Nanobody design against a phytanoyl-CoA dioxygenase family protein

A tryptophan on a helix is the landmark of this site on the target, a phytanoyl-CoA dioxygenase family protein. The same helix presents small alanines and several polar side chains, while nearby loops add arginines, prolines and a methionine. All structures and binding effects described here come from computation, and none has been measured.

Target sequence: MVTREVALQDYDRDGYTIFRNVLDRELIDEASDHVAWLQAKYPDRLGEDLGTELVARDPFWVRLVGDERLLDVAELFVGPDIALFASHYISKPPFSGMPVLWHQDGAYWPLEPMRVVTLWLAVDEATPENGCLRVIPGSHSENLHELRQRDDIDNVLGSESAVTVNESKAVDLVLSPGDVEVHHPNILHGSDANTSPRRRCGLTIRYIPTSTRITSEEQPFVSALLLRGEPGVNVYQPFPKYVAGEHMSFTGATNLA

Starting nanobody: EVQLVESGGGLVQPGGSLTLSCAASGFIFSNNLMAWYRQAPGKKRELVAAIFTSGSTEYMDSVKGRFTISRDNAKNSVYLQMNSLRAEDTAVYYCARFGAGDDGGQSWGQGTLVTVSS

Predicted structure:
Amino acid sequence: MVTREVALQDYDRDGYTIFRNVLDRELIDEASDHVAWLQAKYPDRLGEDLGTELVARDPFWVRLVGDERLLDVAELFVGPDIALFASHYISKPPFSGMPVLWHQDGAYWPLEPMRVVTLWLAVDEATPENGCLRVIPGSHSENLHELRQRDDIDNVLGSESAVTVNESKAVDLVLSPGDVEVHHPNILHGSDANTSPRRRCGLTIRYIPTSTRITSEEQPFVSALLLRGEPGVNVYQPFPKYVAGEHMSFTGATNLA
Amino acid sequence: EVQLVESGGGLVQPGGSLTLSCAASGFIFSNNLMAWYRQAPGKKRELVAAIFTSGSTEYMDSVKGRFTISRDNAKNSVYLQMNSLRAEDTAVYYCARFGAGDDGGQSWGQGTLVTVSS
Repeated sequence: MVTREVALQDYDRDGYTIFRNVLDRELIDEASDHVAWLQAKYPDRLGEDLGTELVARDPFWVRLVGDERLLDVAELFVGPDIALFASHYISKPPFSGMPVLWHQDGAYWPLEPMRVVTLWLAVDEATPENGCLRVIPGSHSENLHELRQRDDIDNVLGSESAVTVNESKAVDLVLSPGDVEVHHPNILHGSDANTSPRRRCGLTIRYIPTSTRITSEEQPFVSALLLRGEPGVNVYQPFPKYVAGEHMSFTGATNLA
Repeated sequence: EVQLVESGGGLVQPGGSLTLSCAASGFIFSNNLMAWYRQAPGKKRELVAAIFTSGSTEYMDSVKGRFTISRDNAKNSVYLQMNSLRAEDTAVYYCARFGAGDDGGQSWGQGTLVTVSS
């Protein structure tokens, strides 16, 4: 078991760390059903593109990102006053799942200061064969690089960091369902295509301390939710109400009606 | 090879009933969300009804109370009972599956035509 102290040291040194068995099987099964539900609702969207604009209208998604076990992990890094900034499933379908090219997350985000952690929740088993995360340990200590467009190959983001990546230093992040990887906004990371017969789904969750301002022109920001503690400097979306027959049924859904 | 084969379409008068069936093979049926879609001429394909692995259901508003989706995991089959049919229900109806984990992905049937006309 990774202790809090070791996890924080690894994060500071490497730009990432892993917590095993954070969520139970029953909740992960609901998350897996949720991905299938979203794909059924939005059949023209790619499973790699179940995006952040859906979160604040989805009671299960809010229940998931607001789970106390995930917030306990996030609190280690951002303190006790926690907001959701963004969340996105990346569900790489069997055989045709696109790569995520090497990039740094912080290059994209309207946050001041850039205090944010990403929790990557494994919904499916993630291995090299189905396109698990890859990181360059320690790369979070470098400056943010400009993005360049990569329209010449199919990829999830359409872009990559404009930097030469030493892939010999890359580490594959093998995760089981319910494991959580935590990474720094500046770490170089990506994932290979999924050419295997098995889906590879993860949920990205971007938590910020409520003292970090969301500087987007749209207010409240589409996925901004207060999850723990004091509201700080931002304004937030209301929590969605559960409506039977409209939303995916899940354990405790009626408490959110 | 994944196969989804719809049946039960046909011509029916307004107010009538039809039962659509979808026989599935080539995947673990019980691990899949199953759904019916329809596409009327000149319109986008739309979700009609879905049934989760748990048995929970969802319907589009215009069919709520008239249509019932059900599944039989022992027979690898999903059904759409359509009652009180209206002219606007005329469409090609498609069966689809959406899987998870080791049985992930999506697949579509070829469709069955339902015509509601006097």

Numbering runs sequentially along each chain, without an antibody scheme. In the starting model, binder Leu33, Leu47, Ala50, Phe52 and Glu58 surround target Trp37, while CDR3 lies against the helix and reaches target Arg198 and Arg199. Each mutant is made from, and compared with, the best design so far, called the incumbent.

1. With Phe98→Gln in CDR3, predicted affinity falls sharply. The incumbent's ring rests against Ala36, Gln39 and Ala40 of the target helix, whereas the mutant has no reliable bound pose. Alanines leave room for a flat hydrophobic group, and a flexible, polar amide is probably a poor substitute for one.

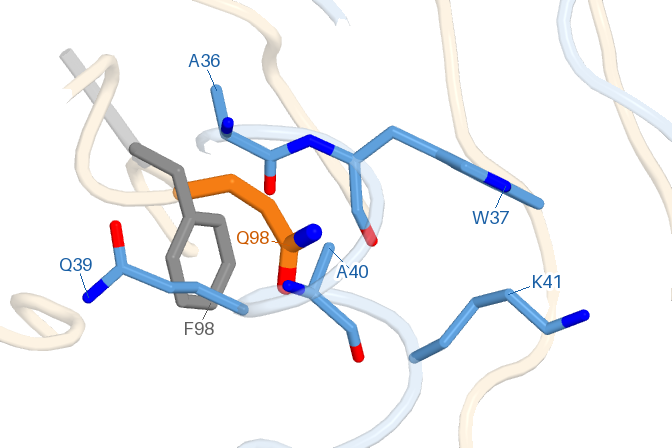
Phe98→Gln laid onto the incumbent's pose, with the old side chain in gray, the new one in orange and target residues, including Ala36, Gln39 and Ala40, in blue. Dashes in these pictures mark polar contacts in a single prediction; the discussion ignores those that don't recur across predictions.

2. Gln106→Phe, further along CDR3, makes the nanobody much less likely to bind, by the model. Gln106 only grazes target Pro43, and the mutant cannot be placed with confidence. Aromatic rings often stack well on proline, so this slight contact does not explain the loss.

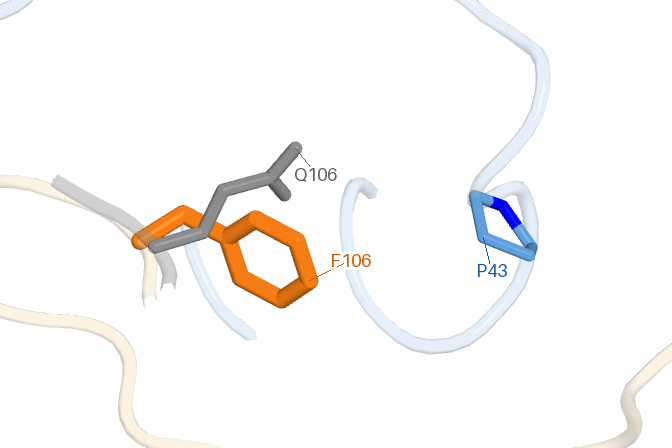
Gln106→Phe beside target Pro43.

3. Phe52→His in CDR2 brings a large decrease in predicted affinity. Phe52 sits against target Trp37 and Met248, and with histidine there the model finds no dependable complex. Histidine is still aromatic but is smaller and more polar, which may suit these greasy neighbours poorly.

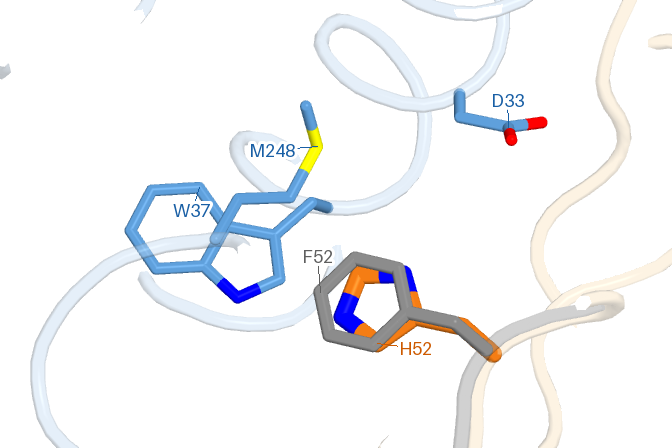
Phe52→His with target Asp33, Trp37 and Met248.

4. Glu58→Lys reverses a charge in CDR2, and predicted affinity falls steeply. Glu58 lies against target Trp37, Gly245 and Glu246. A positive charge near that target glutamate looks attractive on paper, yet the mutant's binding mode is uncertain. Proximity to an opposite charge is apparently not enough.

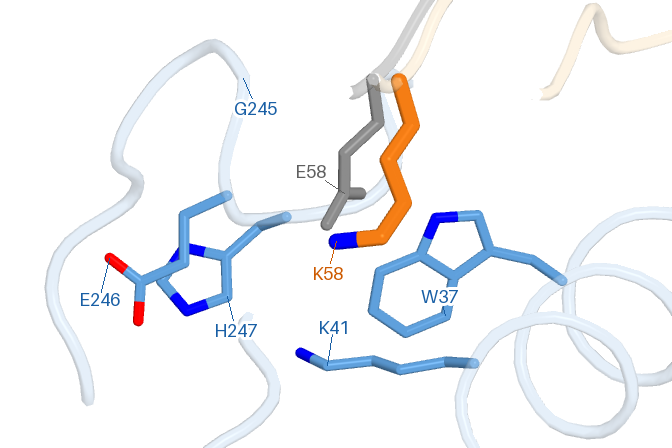
Glu58→Lys near target Trp37, Lys41, Gly245 and Glu246.

5. The Phe98→Arg mutant is far less likely to bind, by the model. No trustworthy pose replaces the one with the ring on target Ala36, Gln39 and Ala40. Arginine has plenty of bulk, but putting its charge over the alanines is probably costly, in keeping with the glutamine result.

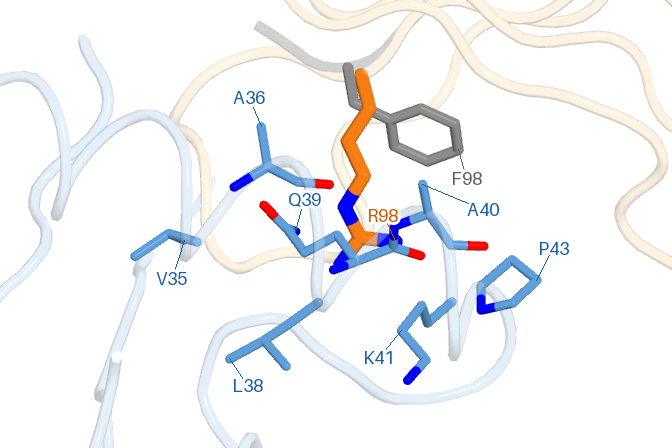
Phe98→Arg overlaid on the incumbent's pose, by target Ala36, Gln39 and Ala40.

6. For Gly104→Tyr in CDR3, predicted affinity decreases greatly. The glycine just brushes target Pro94 and Arg199, and the tyrosine version has no well-defined placement. There may be too little room for a ring, or the loop may need backbone angles that glycine adopts most easily.

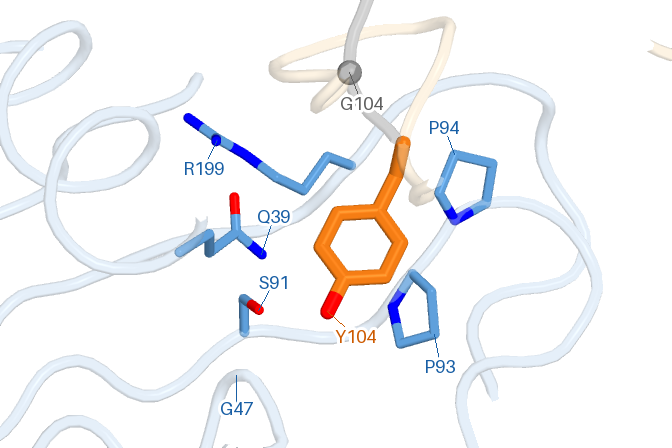
Gly104→Tyr among target Ser91, Pro93, Pro94 and Arg199.

7. Gly99→Trp, also in CDR3, sends predicted affinity far down. The backbone of Gly99 hydrogen-bonds to target Arg199 in the incumbent, while the mutant yields no convincing complex. An indole plausibly keeps the loop from approaching closely enough to make that bond.

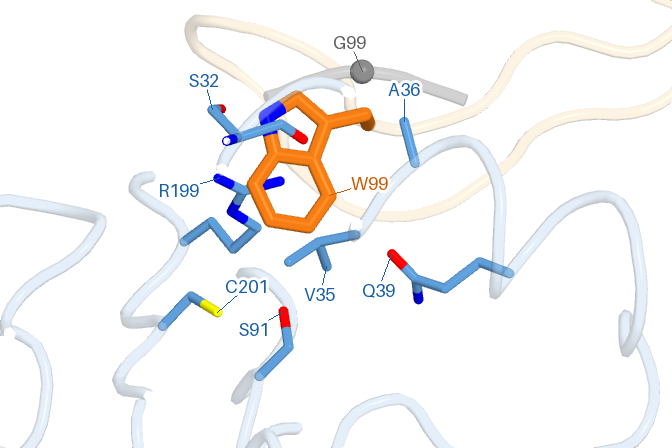
Gly99→Trp set onto the incumbent's pose, with target Ser32, Val35, Ala36 and Arg199.

8. With Gly99→Tyr, predicted affinity again falls heavily. The model cannot settle on a pose, leaving no support for the backbone bond to target Arg199. A somewhat smaller, more polar ring behaves like tryptophan, which points to crowding or an altered loop shape in both.

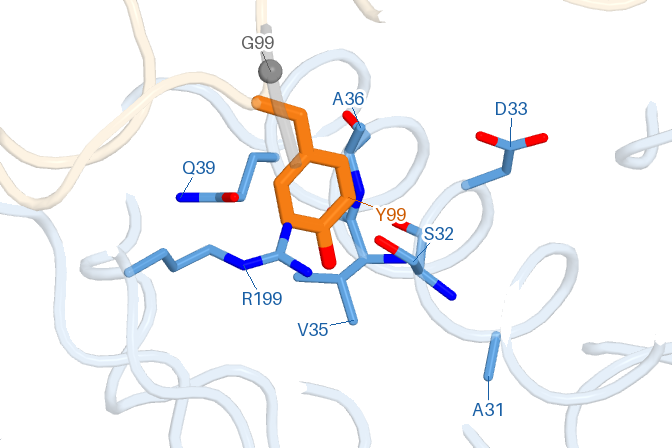
Gly99→Tyr superimposed on the incumbent's pose, near target Ser32, Ala36 and Arg199.

9. Phe98→Val leaves the design much less likely to bind, by the model. The ring's contact with target Ala36, Gln39 and Ala40 gives way to an unreliable prediction of the complex. Valine is nonpolar but short and branched, so hydrophobicity alone seems insufficient. Taken with glutamine and arginine, it suggests a need for phenylalanine's reach and flat face.

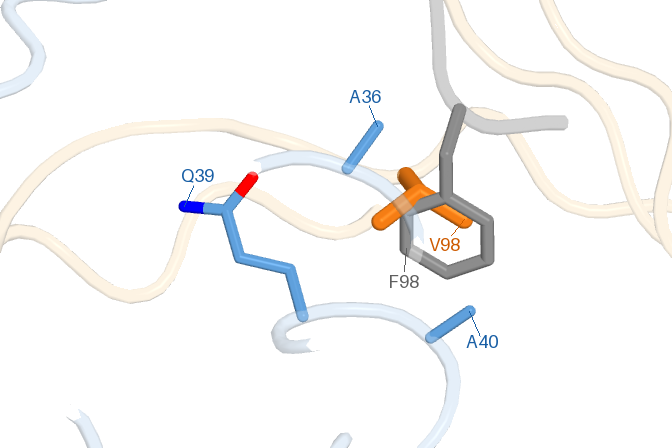
Phe98→Val opposite target Ala36, Gln39 and Ala40.

10. Glu58→Arg produces a steep fall in predicted affinity. Where glutamate meets target Trp37, Gly245 and Glu246, arginine gives no credible arrangement, although it could in principle stack on an indole or pair with an acid. Both basic replacements fare badly, perhaps because target Lys41 is also nearby.

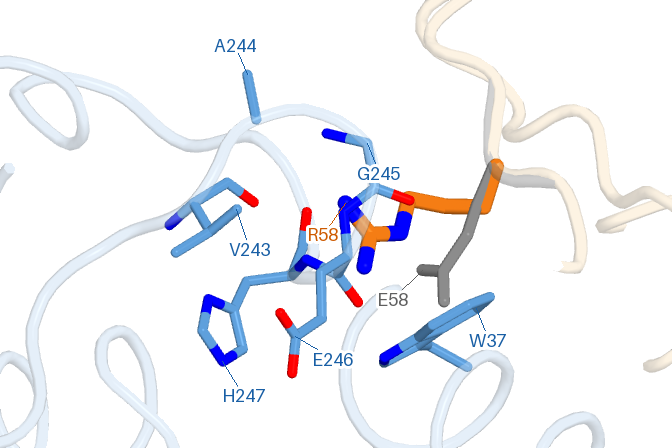
Glu58→Arg laid onto the incumbent's pose, with target Trp37, Gly245, Glu246 and His247.

11. Phe52→Tyr adds only a hydroxyl, and predicted affinity decreases sharply. The original ring nestles against target Trp37 and Met248, but the mutant's position on the target is unresolved. As with histidine, the likely problem is a polar group in a close-fitting, nonpolar spot.

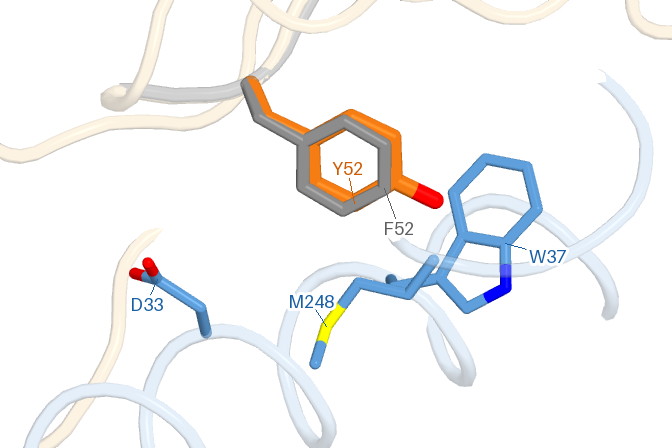
Phe52→Tyr overlaid on the incumbent's pose, beside target Asp33, Trp37 and Met248.

12. Asp102→Asn removes a charge from CDR3, and predicted affinity rises. Aspartate forms a salt bridge with target Arg198; asparagine instead rests against that arginine and makes a backbone-to-backbone hydrogen bond with target Arg199. Exposed salt bridges often contribute little because water competes for both partners, so a better backbone fit may outweigh this one. The mutant becomes the incumbent.

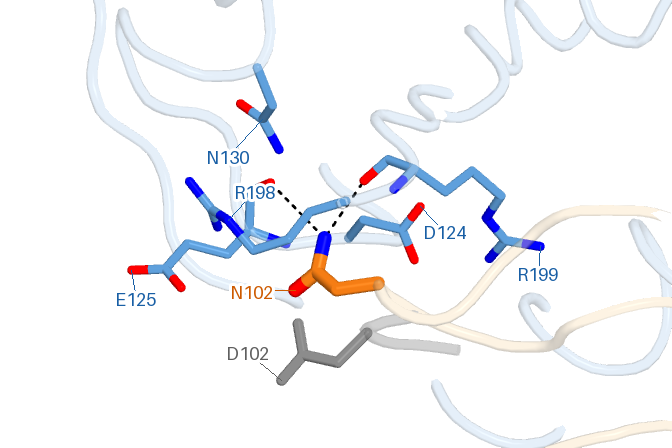
Asp102→Asn with target Asp124, Glu125, Arg198 and Arg199.

13. On the new incumbent, Gly104→Asp causes a large drop in predicted affinity. In place of glycine's glancing contact with target Pro94 and Arg199, aspartate hydrogen-bonds to target Ser91 and lies against Pro93 and Arg199. However, binder Gly99 loses its backbone bond to target Arg199. A side chain here may displace the loop, which would also fit the tyrosine result. The incumbent keeps its glycine.

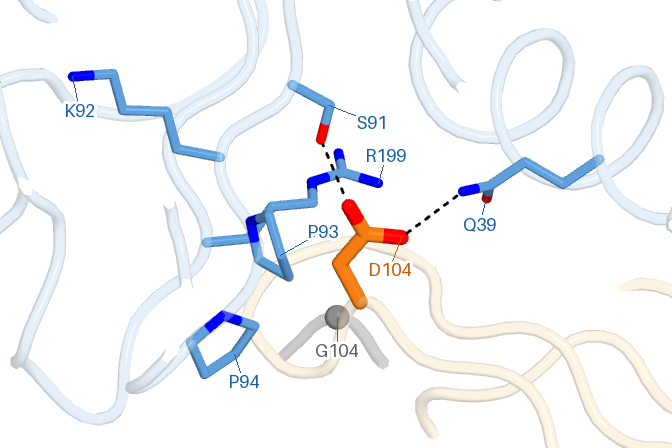
Gly104→Asp among target Ser91, Pro93, Pro94 and Arg199.

14. With Glu58→Tyr, predicted affinity increases. In the current incumbent, Glu58 touches target Trp37 and hydrogen-bonds to the backbone and side chain of target Ser249. Tyrosine gives up those bonds and lies against target Trp37 and Glu246, while binder Phe52 loses a contact with target Asp33. A neutral ring probably complements the tryptophan without the positive charge of lysine or arginine. Tyr58 is carried forward with Asn102.

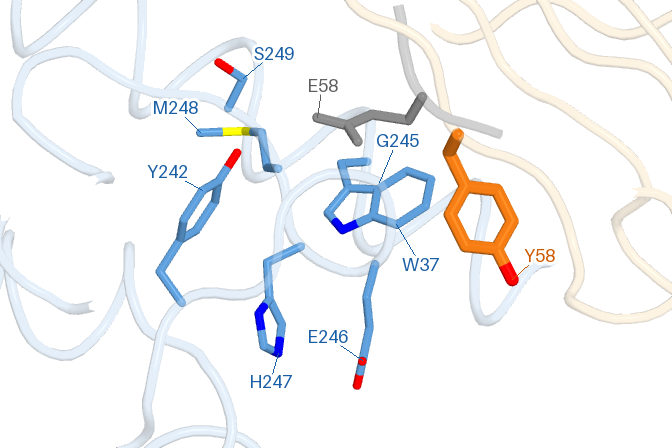
Glu58→Tyr near target Trp37, Glu246 and Ser249.

15. Ala100→Thr in CDR3 makes the nanobody more likely to bind, by the model. Alanine contacts target Ser32, and threonine extends that contact to target Asp33. A slightly larger side chain with a hydroxyl plausibly suits this polar stretch of helix, though the modelled gain is in packing and includes no hydrogen bond from the threonine. The replacement joins the incumbent.

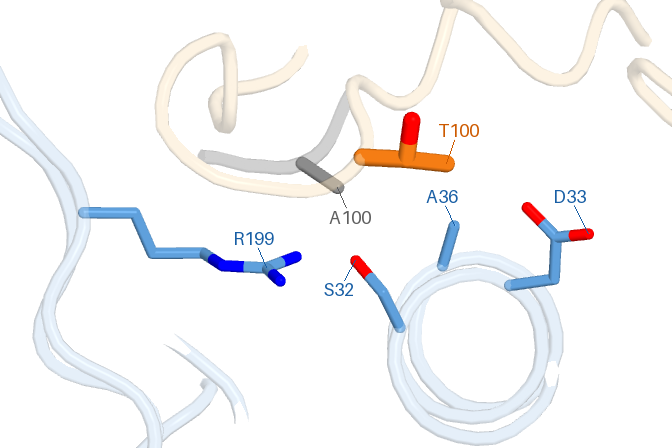
Ala100→Thr with target Ser32, Asp33, Ala36 and Arg199.

16. After Gly104→Phe, predicted affinity falls a long way. Glycine still only skims target Pro94 and Arg199, and the phenylalanine mutant has no secure pose. Nonpolar, polar aromatic and acidic side chains all lose here, suggesting that glycine's size or flexibility is what counts.

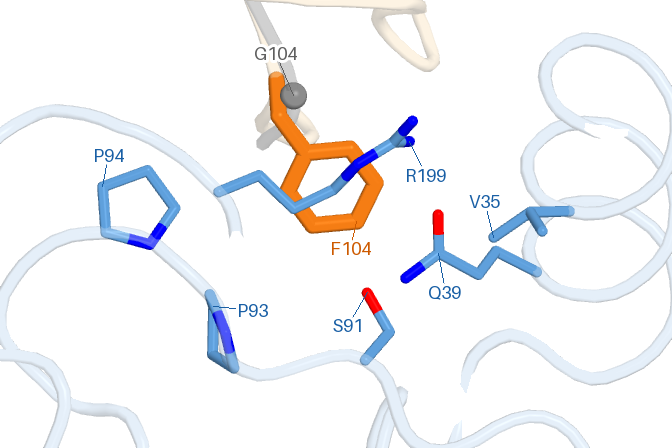
Gly104→Phe by target Gln39, Pro93, Pro94 and Arg199.

17. Leu33→Asp in CDR1 decreases predicted affinity severely. The leucine presses against target Ala36 and Trp37, and with aspartate the model cannot confidently locate the binder. The replacement probably sacrifices hydrophobic packing while burying a charge, and the target's own Asp33 may add repulsion.

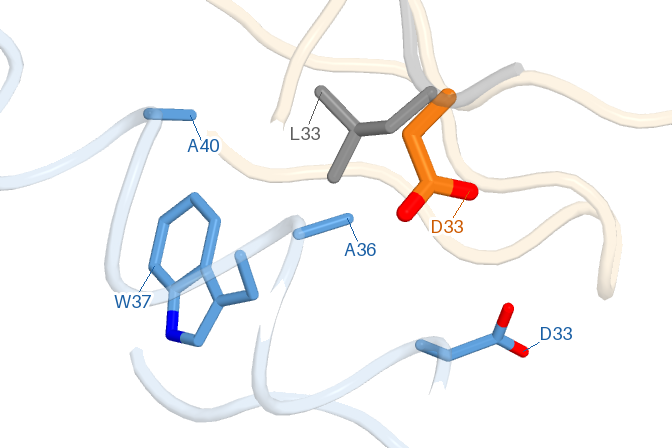
Binder Leu33→Asp set onto the incumbent's pose, with target Asp33, Ala36, Trp37 and Ala40.

The best design overall combines Glu58→Tyr, Ala100→Thr and Asp102→Asn. Its predicted affinity is far above that of the starting nanobody, and its interface is modelled with confidence.

Final nanobody: EVQLVESGGGLVQPGGSLTLSCAASGFIFSNNLMAWYRQAPGKKRELVAAIFTSGSTYYMDSVKGRFTISRDNAKNSVYLQMNSLRAEDTAVYYCARFGTGNDGGQSWGQGTLVTVSS

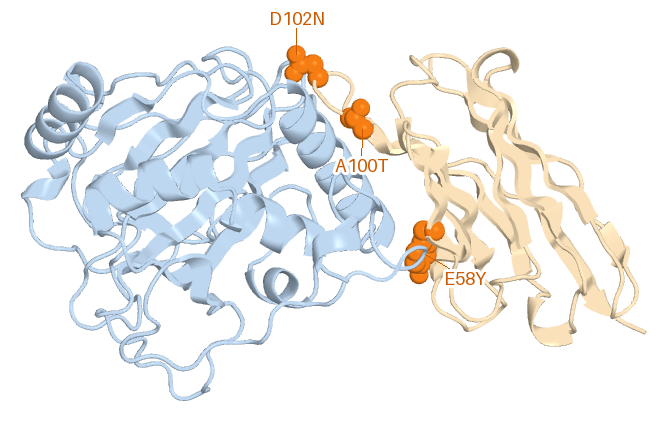
The whole final complex, with the target in pale blue, the binder in pale orange and the changed side chains Tyr58, Thr100 and Asn102 as orange spheres.

For this target, the predictions favor a largely hydrophobic, aromatic surround for Trp37. Binder Leu33, Leu47, Phe52 and Tyr58 supply it, with Phe52 also reaching target Met248, and binder Phe98 covers target Ala36, Gln39 and Ala40. Phenylalanine is preferred to every alternative tried at 52 and 98, and a neutral aromatic does best at 58. Binder Tyr37 and Thr53 add hydrogen bonds to the target's Ala40 backbone and Asp33, respectively, and binder Trp108 meets target Pro43, although these positions and Leu47 are untested.

Toward the target's arginines, the predictions favor a compact CDR3 that bonds through its backbone. In the final model, binder Gly99 and Gly101 hydrogen-bond to target Arg199, with Gly101 also bonding to target Ser32. A small threonine at binder position 100 fits against the helix, and a neutral asparagine at 102 lies against target Arg198, though its earlier backbone bond no longer appears.

By the model, the things to avoid are a charge in place of binder Leu33 or Phe98, a polar or short side chain at 98, more polar rings at 52, basic residues at 58, aromatics at 99 and phenylalanine at 106. Position 104 is best left as glycine, since even a side chain that gains contacts there can lower predicted affinity.